# Fitting a nanobody to a Fodinibius HPt domain

How does a binder cover greasy side chains without stranding the charged groups beside them? That is the problem posed by this site on an HPt domain-containing protein from Fodinibius, where helices and a short loop mix both kinds of chemistry.

Target sequence: MTDLSYLREIAMGDDSIVIEATEAFLENTPATIENIQKYYKDGEWQKLYKQAHKIKPNLKYMGMERAHELILDIEEQANTGKISDDLGDKISEFCSLNKQALKELSDKIEALKA

Starting nanobody: EVQLQASGGGLVQPGGSLRLSCAASGITISNAIMSWYRQAPGKQREVVATINRLGNTTYQDSVEGRFTISRDMAKNTVYLQMNSLKPEDTAVYFCNATLVRRGVEEYWGQGTQVTVSS

The predicted pose of the binder on its target:
């Protein structure tokens, strides 16, 4: 459910881009997921928006299509403050997808560094 | 704060040329992957041209040979030279900066309208 081929394509021979992006995702995403859940629970829509906006390009470059679709919707709702009844379910799915991706990318990082 | 200022759009006849500019502040463009995207009415935004940190470029098939992405490091500005324009190139054009320093960060400029009338 992760795919690094797009990131490799845009790197165009700058191999460090793939490693840097993947390592940063592994390092930063656990805290980002926690913040998204907290800000949704607390109704901090502007803070939720900023977290969603920040992680959004990472999901594209890790090839996480469903997570990217979810974050676009989360970002839009947080930006407008027009919160759907099912936003909590979308955030739960988003967090689950990211936890799975962390496991996949942990396995892939050794191959990237070999 | 990172800001990207896109300009240079306009109305041209088929076969004409335009040069888009994207002036960056808050980043040094040699540290970024710089791209031009476009979005036609009712369509999804699509990448048109990209220049990476090493200066390597790639183009969407439909524009290769007609469009050229370039950088001016002294002006911290990215350009898109668009030649042999077709009605299909009509879109709002956006510049994008992608940085990988503490995660992937994307920044978008305001769109500039390009209209190629038949």
């Amino acid at each position: 459910m992760t795919d690094l081929s797009y990131l490799r394509e845009i790197a165009m021979g700058d191999d460090s881009i793939v490693i840097e992006a993947t390592e940063a995702f592994l390092e930063n995403t656990p805290a980002t997921i926690e913040n998204i859940q907290k800000y949704y629970k607390d109704g901090e829509w502007q803070k939720l928006y900023k977290q969603a906006h920040k992680i959004k390009p990472n999901l594209k470059y890790m090839g996480m299509e469903r997570a990217h679709e979810l974050i676009l919707d989360i970002e839009e709702q947080a930006n407008t403050g027009k919160i759907s009844d099912d936003l909590g379910d979308k955030i739960s799915e988003f967090c689950s997808l990211n936890k799975q991706a962390l496991k996949e990318l942990s396995d892939k990082i050794e191959a990237l560094k070999a | 704060e990172v800001q990207l200022q896109a300009s240079g759009g306009g109305l041209v006849q088929p076969g004409g040329s335009l040069r888009l500019s994207c002036a960056a502040s808050g980043i040094t463009i040699s540290n970024a992957i710089m791209s031009w995207y476009r979005q036609a009415p009712g369509k999804q935004r699509e990448v048109v041209a990209t220049i990476n940190r090493l200066g390597n470029t790639t183009y969407q098939d439909s524009v290769e040979g007609r469009f050229t992405i370039s950088r001016d490091m002294a002006k911290n500005t990215v350009y898109l030279q668009m030649n042999s324009l077709k009605p299909e190139d009509t879109a709002v054009y956006f510049c994008n900066a992608t940085l990988v320093r503490r995660g992937v960060e994307e920044y978008w400029g305001q769109g500039t309208q390009v209209t190629v009338s038949s």

All structures here are predicted, and all outcomes are computed from their interfaces rather than measured. Numbering runs sequentially along each chain, not by an antibody scheme. Residues belong to the nanobody unless marked as the target's, and CDR1 to CDR3 are its binding loops. Each mutant is made from, and compared with, the best design so far.

## 1. I51F

What happens when I51, a CDR2 residue that only grazes target M12, becomes phenylalanine?

The mutant scores below the starting design and has no reliable predicted placement. So slight a contact does not explain the drop.

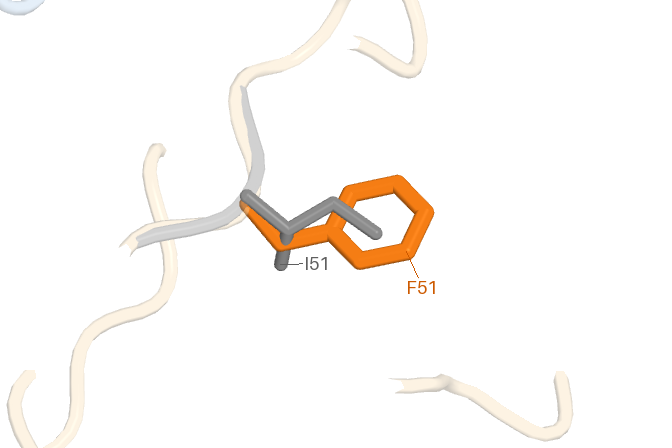
I51F is overlaid on the earlier pose, old side chain gray and new orange, with no target residue (blue in close-ups) near enough to draw. Dashes in these pictures mark polar contacts in a single prediction; some don't hold up in repeat predictions, and the text doesn't count them.

## 2. L54F

L54 in CDR2 rests against target D14, so how does phenylalanine fare there?

It scores below the start, with an uncertain binding position. A rigid ring may fit this loop less well than leucine.

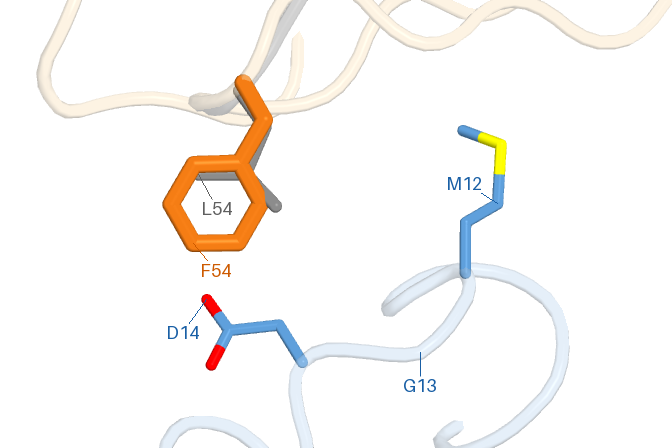
L54F is shown beside target M12, G13 and D14.

## 3. L54A

What if the same leucine, lying on target D14, becomes alanine?

This mutant scores far below the start and yields no dependable complex. With larger and smaller replacements both losing, leucine's size and shape probably matter.

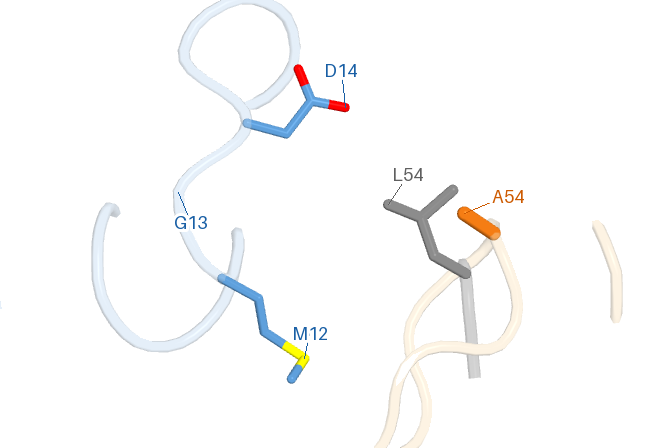
L54A appears with target M12, G13 and D14.

## 4. T57R, T58I, T98I, E106Y

T57 brushes target M12 and T58 packs against it. In CDR3, T98 and E106 touch and hydrogen-bond to target Y61, while E106 also meets target P57 and forms a salt bridge with target K60. What comes of replacing all four?

The mutant scores about level with the start and is not kept. R57, I58 and I98 touch the same partners as before, and Y106 lies on target P57 and Y61. The hydrogen bonds and salt bridge go, as does V104's contact with target P57, but bulkier packing may compensate.

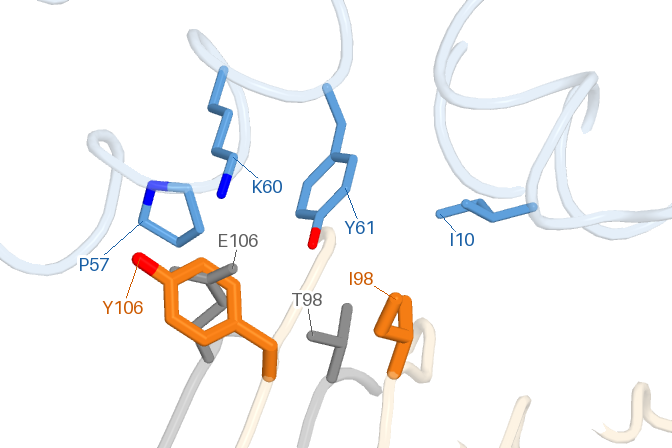
E106Y and T98I are shown with target I10, P57, K60 and Y61.

## 5. L54Y, N56W, T57F, V100K

L54 leans on target D14, N56 contacts target M12 and bonds to its backbone, T57 skims that methionine, and V100 sits against target I17, E20 and A21. How do three aromatics and a lysine compare?

They score far below the start, with no trustworthy placement. Crowding in CDR2 or a partly buried lysine could be responsible.

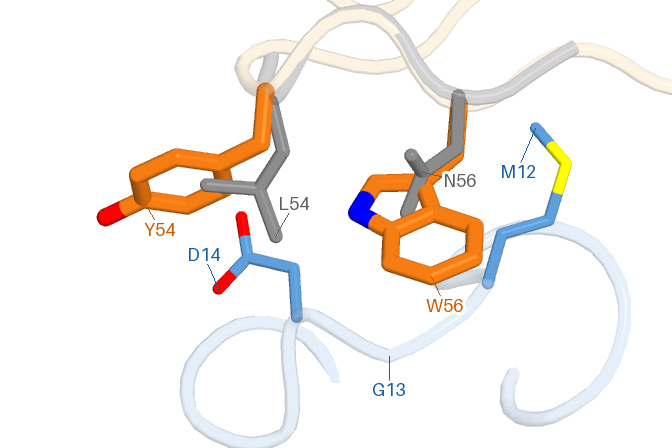
N56W and L54Y are overlaid on the earlier pose near target M12, G13 and D14.

## 6. T50Y, N52Y, N56G, G103R

T50, N52 and N56 surround target M12. Both asparagines bond to its backbone, and N52 also to that of target A11, while G103 grazes target A24, N28 and N58. What follows from changing these together?

The result scores far below the start, and its pose is unresolved. The tyrosines may overfill the space around the methionine, though no mutation is isolated.

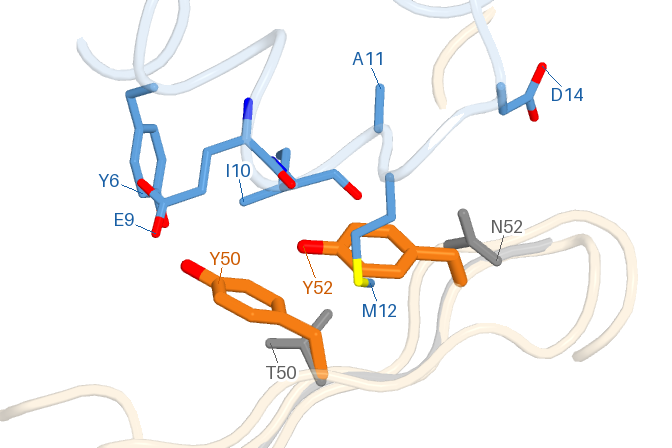
N52Y and T50Y are overlaid on the earlier pose near target Y6, I10, A11 and M12.

## 7. V100T

V100 in CDR3 packs against target I17, E20 and A21. What does swapping one methyl group for a hydroxyl do?

The mutant scores above the start and becomes the best design so far. T100 keeps the packing and hydrogen-bonds to target E20. The R101 backbone also gains a bond to that glutamate, while N52 loses its bond to target M12. Threonine probably suits this boundary because it has valine's shape yet offers the acid a partner.

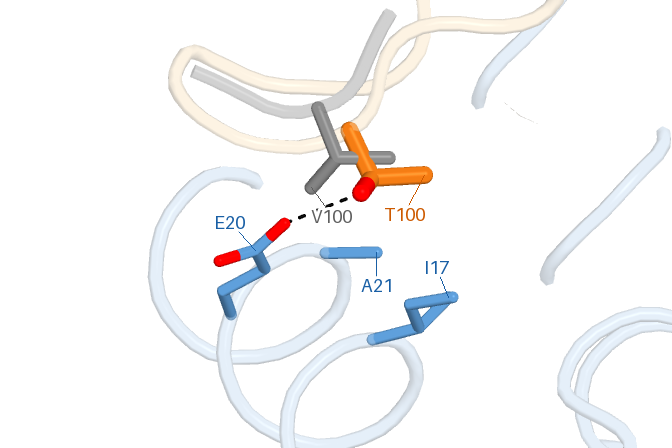
V100T is shown against target I17, E20 and A21.

## 8. R53V, T100S, V104L, E106F

R53 forms salt bridges with target D14 and E20, bonds to target S16 and lies on target I17. T100 contacts target I17, E20 and A21, V104 covers target P57, N58 and Y61, and E106 engages target K60 and Y61. Where does replacing them lead?

The mutant scores far below the V100T design, without a credible pose. Removing charge pairs from both loops is a plausible cause.

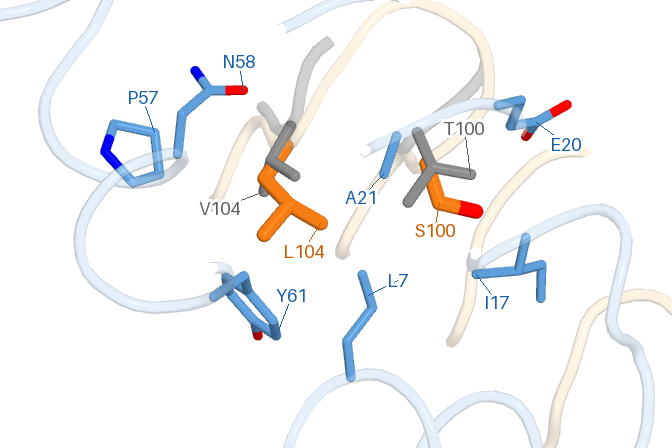
V104L and T100S are overlaid on the earlier pose near target I17, E20, N58 and Y61.

## 9. N52W, R53K, L54R, G103I

N52 meets target A11 and M12, R53 pairs with target D14 and E20, L54 rests on that aspartate, and G103 skims target A24 and N58. How does this set of replacements do?

It scores far below the V100T design, and no placement is convincing. Added bulk at 52 or 103, or the loss of L54, could each contribute.

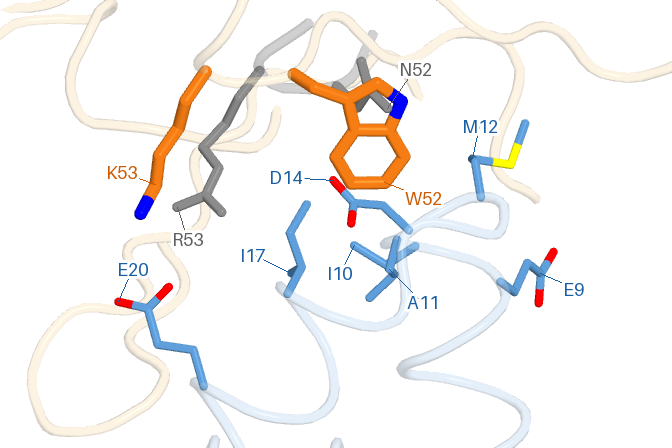
N52W and R53K appear with target A11, M12, D14 and E20.

## 10. R53S

R53 reaches target D14, S16, I17 and E20. What happens when it alone becomes serine?

The mutant scores below the best design so far. S53 merely brushes target I17, and the R101 backbone loses its bond to target E20. Serine seems to lack the reach and charge this acidic patch favors.

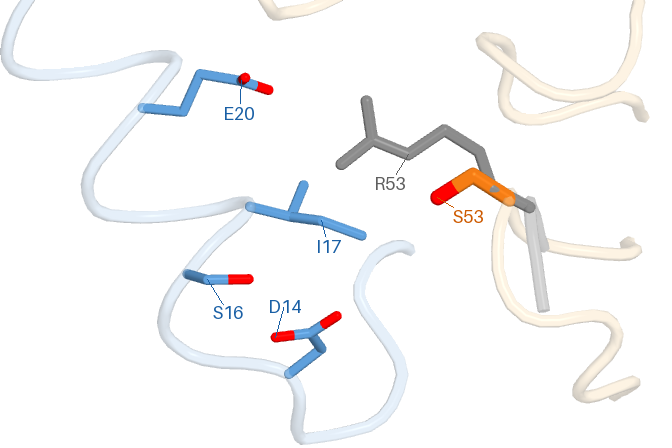
R53S is shown with target D14, S16, I17 and E20.

## 11. N56R, T58D, T98I, R101S

In the V100T design, N56 grazes target M12, T58 packs against it, T98 lies on target Y61, and the R101 backbone bonds to target E20. What is the effect of these four mutations?

Together they score above that design, and all are carried forward. R56 bonds to the backbone of target M12, while D58 only brushes that residue. I98 and S101 preserve their predecessors' contacts, and T100 stops packing against target E20 but still bonds to it. The new backbone bond or a greasier partner for the tyrosine may help, but the credit cannot be divided.

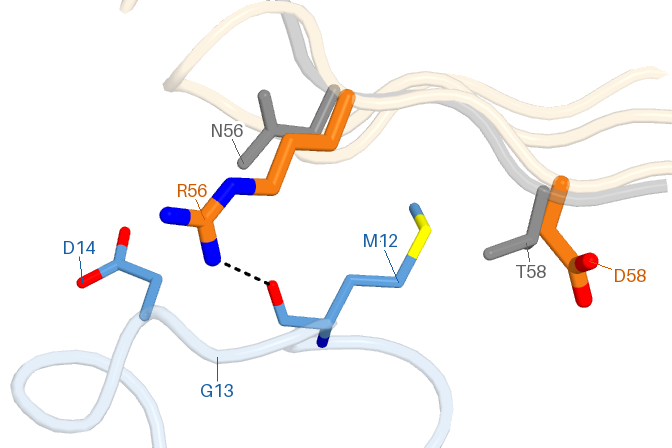
N56R and T58D are shown beside target M12, G13 and D14.

## 12. R53Y, S101T, G103A, V104T

R53 pairs with target D14 and E20, and the S101 backbone bonds to the latter. G103 skims target A24 and N58, and V104 covers target P57, N58 and Y61. What if all four change?

The mutant scores far below mutant 11, with no reliable pose. Lost salt bridges may combine with a hydroxyl poorly suited to the packing at 104.

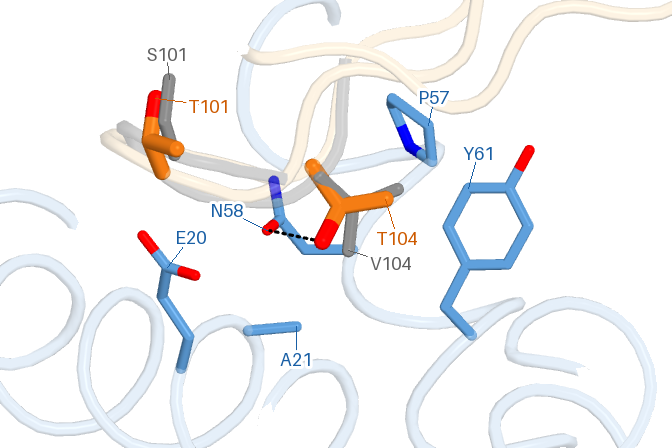
V104T and S101T appear with target E20, P57, N58 and Y61.

## 13. R53L, R56N, I98L, R102I

R53 spans the target's acidic patch, R56 bonds to target M12, I98 rests on target Y61, and R102 grazes target A24 and N28. How does the design respond to these swaps?

It scores below the best design so far. L98 and I102 keep similar contacts, but L53 only brushes target I17, and N56 target M12. Also gone are N52's bond to target A11, L54's packing on target D14 and S101's bond to target E20. Losing R53 probably contributes, as it does alone.

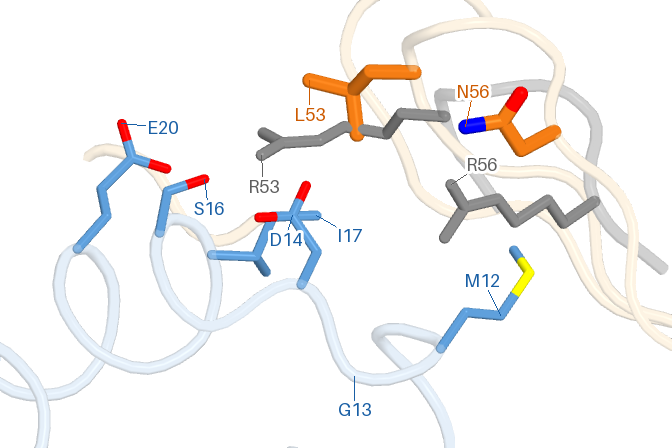
R53L and R56N are shown with target M12, D14, I17 and E20.

## 14. E106L

E106 forms a salt bridge with target K60 and both touches and bonds to target Y61. What does leucine do in its place?

It scores far below mutant 11, leaving the complex uncertain. Leucine cannot make those polar interactions, and perhaps lacks the broad ring that may offset their loss in mutant 4.

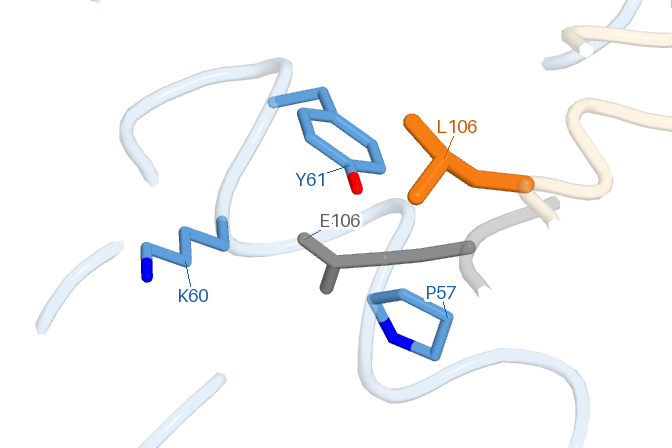
E106L is shown beside target P57, K60 and Y61.

## 15. R53K, R56S, D58E, S101V

R53 bridges target D14 and E20, R56 bonds to target M12, D58 grazes that methionine, and S101 bonds to target E20. Where does this combination land?

It scores about even with mutant 11, which stays in place. K53 retains only the salt bridge to target E20, and the backbone bonds at 52, 56 and 101 disappear along with L54's packing. In return, E58 packs against target M12, V101 against target E20 and I98 against target I10. The retained charge and new packing may balance the losses.

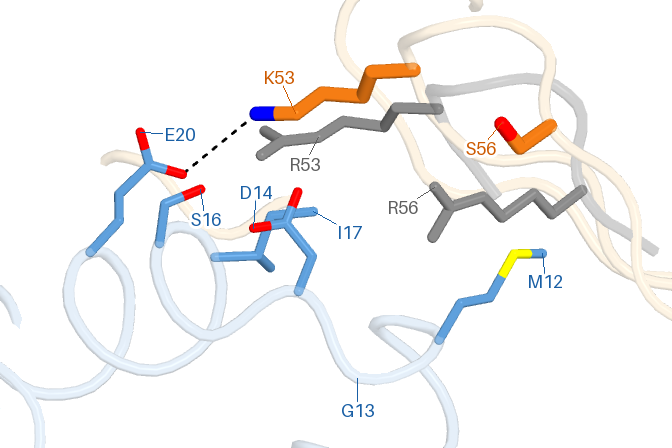
R53K and R56S appear with target M12, D14, I17 and E20.

## 16. V104I

V104 lies on target P57, N58 and Y61, and its backbone bonds to that asparagine. What difference does an extra carbon make?

The mutant scores roughly the same as the best design so far and is not adopted. I104 keeps those contacts and also reaches target L7 and A21. There appears to be room, but the added contact brings no clear predicted gain.

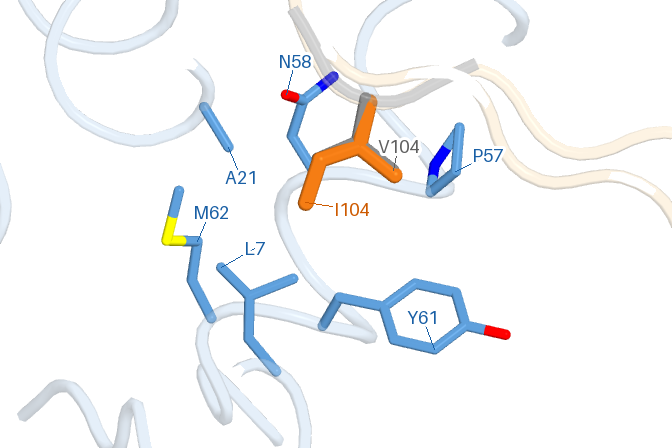
V104I is shown among target L7, A21, P57, N58 and Y61.

## 17. N52D, I98V, T100Y, E106M

N52 bonds to the backbone of target A11, I98 touches target Y61, T100 fits against target I17, E20 and A21, and E106 pairs with target K60. What results from altering them together?

The mutant scores far below mutant 11 and cannot be placed with confidence. Tyrosine may be too large at 100, and methionine may share leucine's shortcomings at 106.

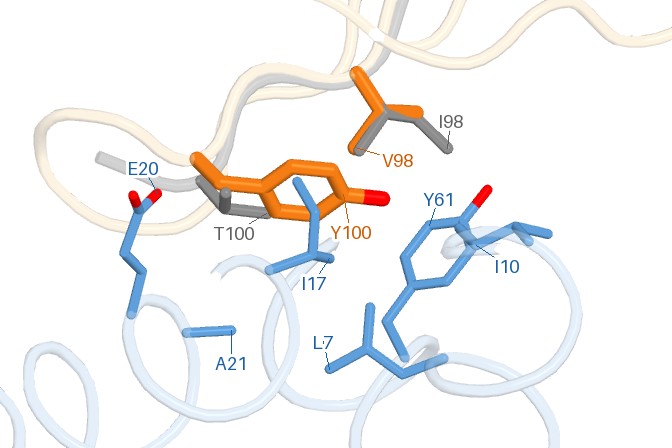
T100Y and I98V are overlaid on the earlier pose near target I10, I17, E20 and Y61.

## 18. N52I, R53I, D58Y, S101N

N52 contacts target A11 and M12, R53 spans target D14 and E20, D58 skims target M12, and S101 bonds to target E20. How do their replacements compare?

They score far below the best design so far. I52 and Y58 pack against target M12, but I53 finds no stable contact and N101 only brushes target E20 and A24. I98 gains target I10, while I33 loses target I17 and L54 loses target D14. The added nonpolar contact apparently cannot replace the polar network.

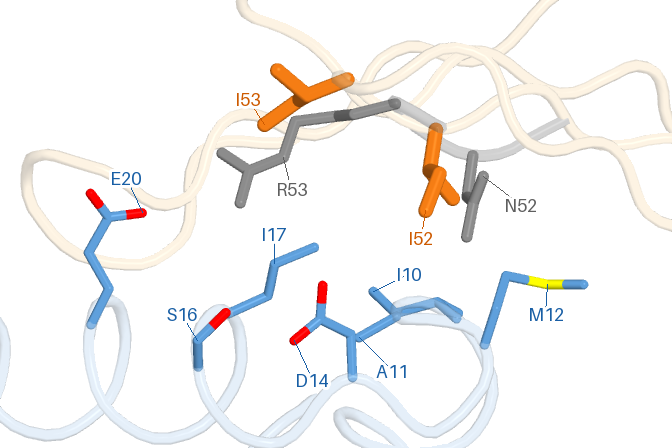
N52I and R53I are shown with target A11, M12, D14, I17 and E20.

## 19. G103N

G103 makes only glancing contact with target A24 and N58. What happens when it becomes asparagine?

The mutant scores far below mutant 11. N103 lightly touches target A24, N28, K54 and N58. The R102 backbone gains a bond to target N28 and V104 reaches target A21, but S101 loses its bond to target E20. These contacts hardly explain so large a drop, and the loop may need glycine's backbone freedom.

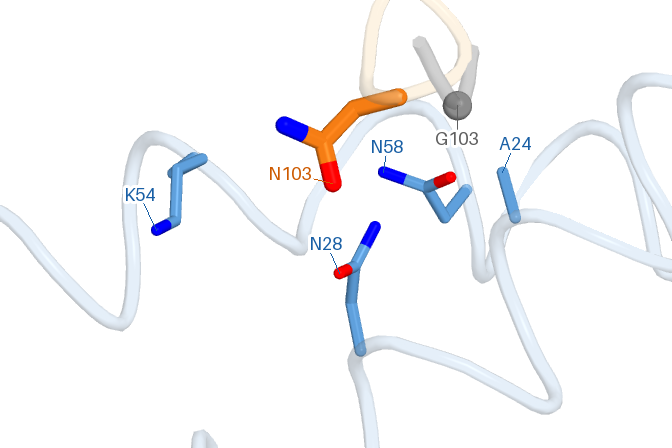
G103N is shown near target A24, N28, K54 and N58.

## What does this target want from a binder?

The overall best is mutant 11, carrying N56R, T58D, T98I, V100T and R101S. It scores far above the start and has a confidently predicted interface.

Final sequence: EVQLQASGGGLVQPGGSLRLSCAASGITISNAIMSWYRQAPGKQREVVATINRLGRTDYQDSVEGRFTISRDMAKNTVYLQMNSLKPEDTAVYFCNAILTSRGVEEYWGQGTQVTVSS

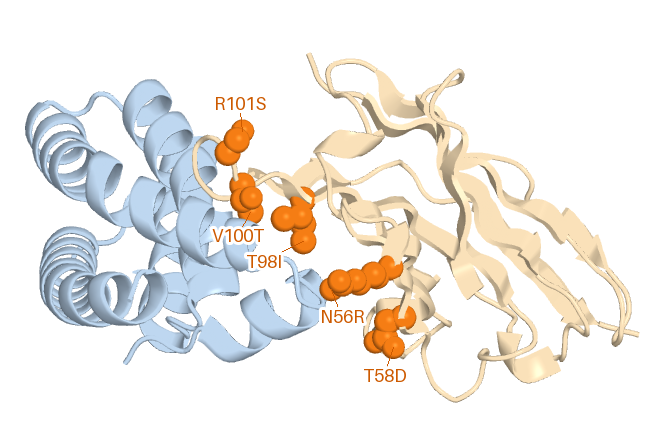
The whole complex shows the target in pale blue and the nanobody in pale orange, with side chains changed from the start as orange spheres.

In CDR2, the predictions favor a long, positive side chain at 53 facing target D14 and E20, with leucine beside it at 54. T50 and N52 pack around target M12, while N52 and R56 bond to the target backbone. From CDR1, the unvaried I33 covers target I10 and I17.

In CDR3, they favor threonine at 100, which packs against target I17 and A21 and joins the S101 backbone in bonding to target E20. They also favor glycine at 103, valine or isoleucine at 104, and glutamate at 106 for target K60 and Y61, although tyrosine is tolerated there in one combination. I98 adds nonpolar cover for target Y61.

The predictions argue against removing the charge at 53, resizing L54, giving 103 a side chain or putting leucine at 106. Replacing N52 and placing large residues at 100 also look unfavorable, though that evidence comes only from combined mutations.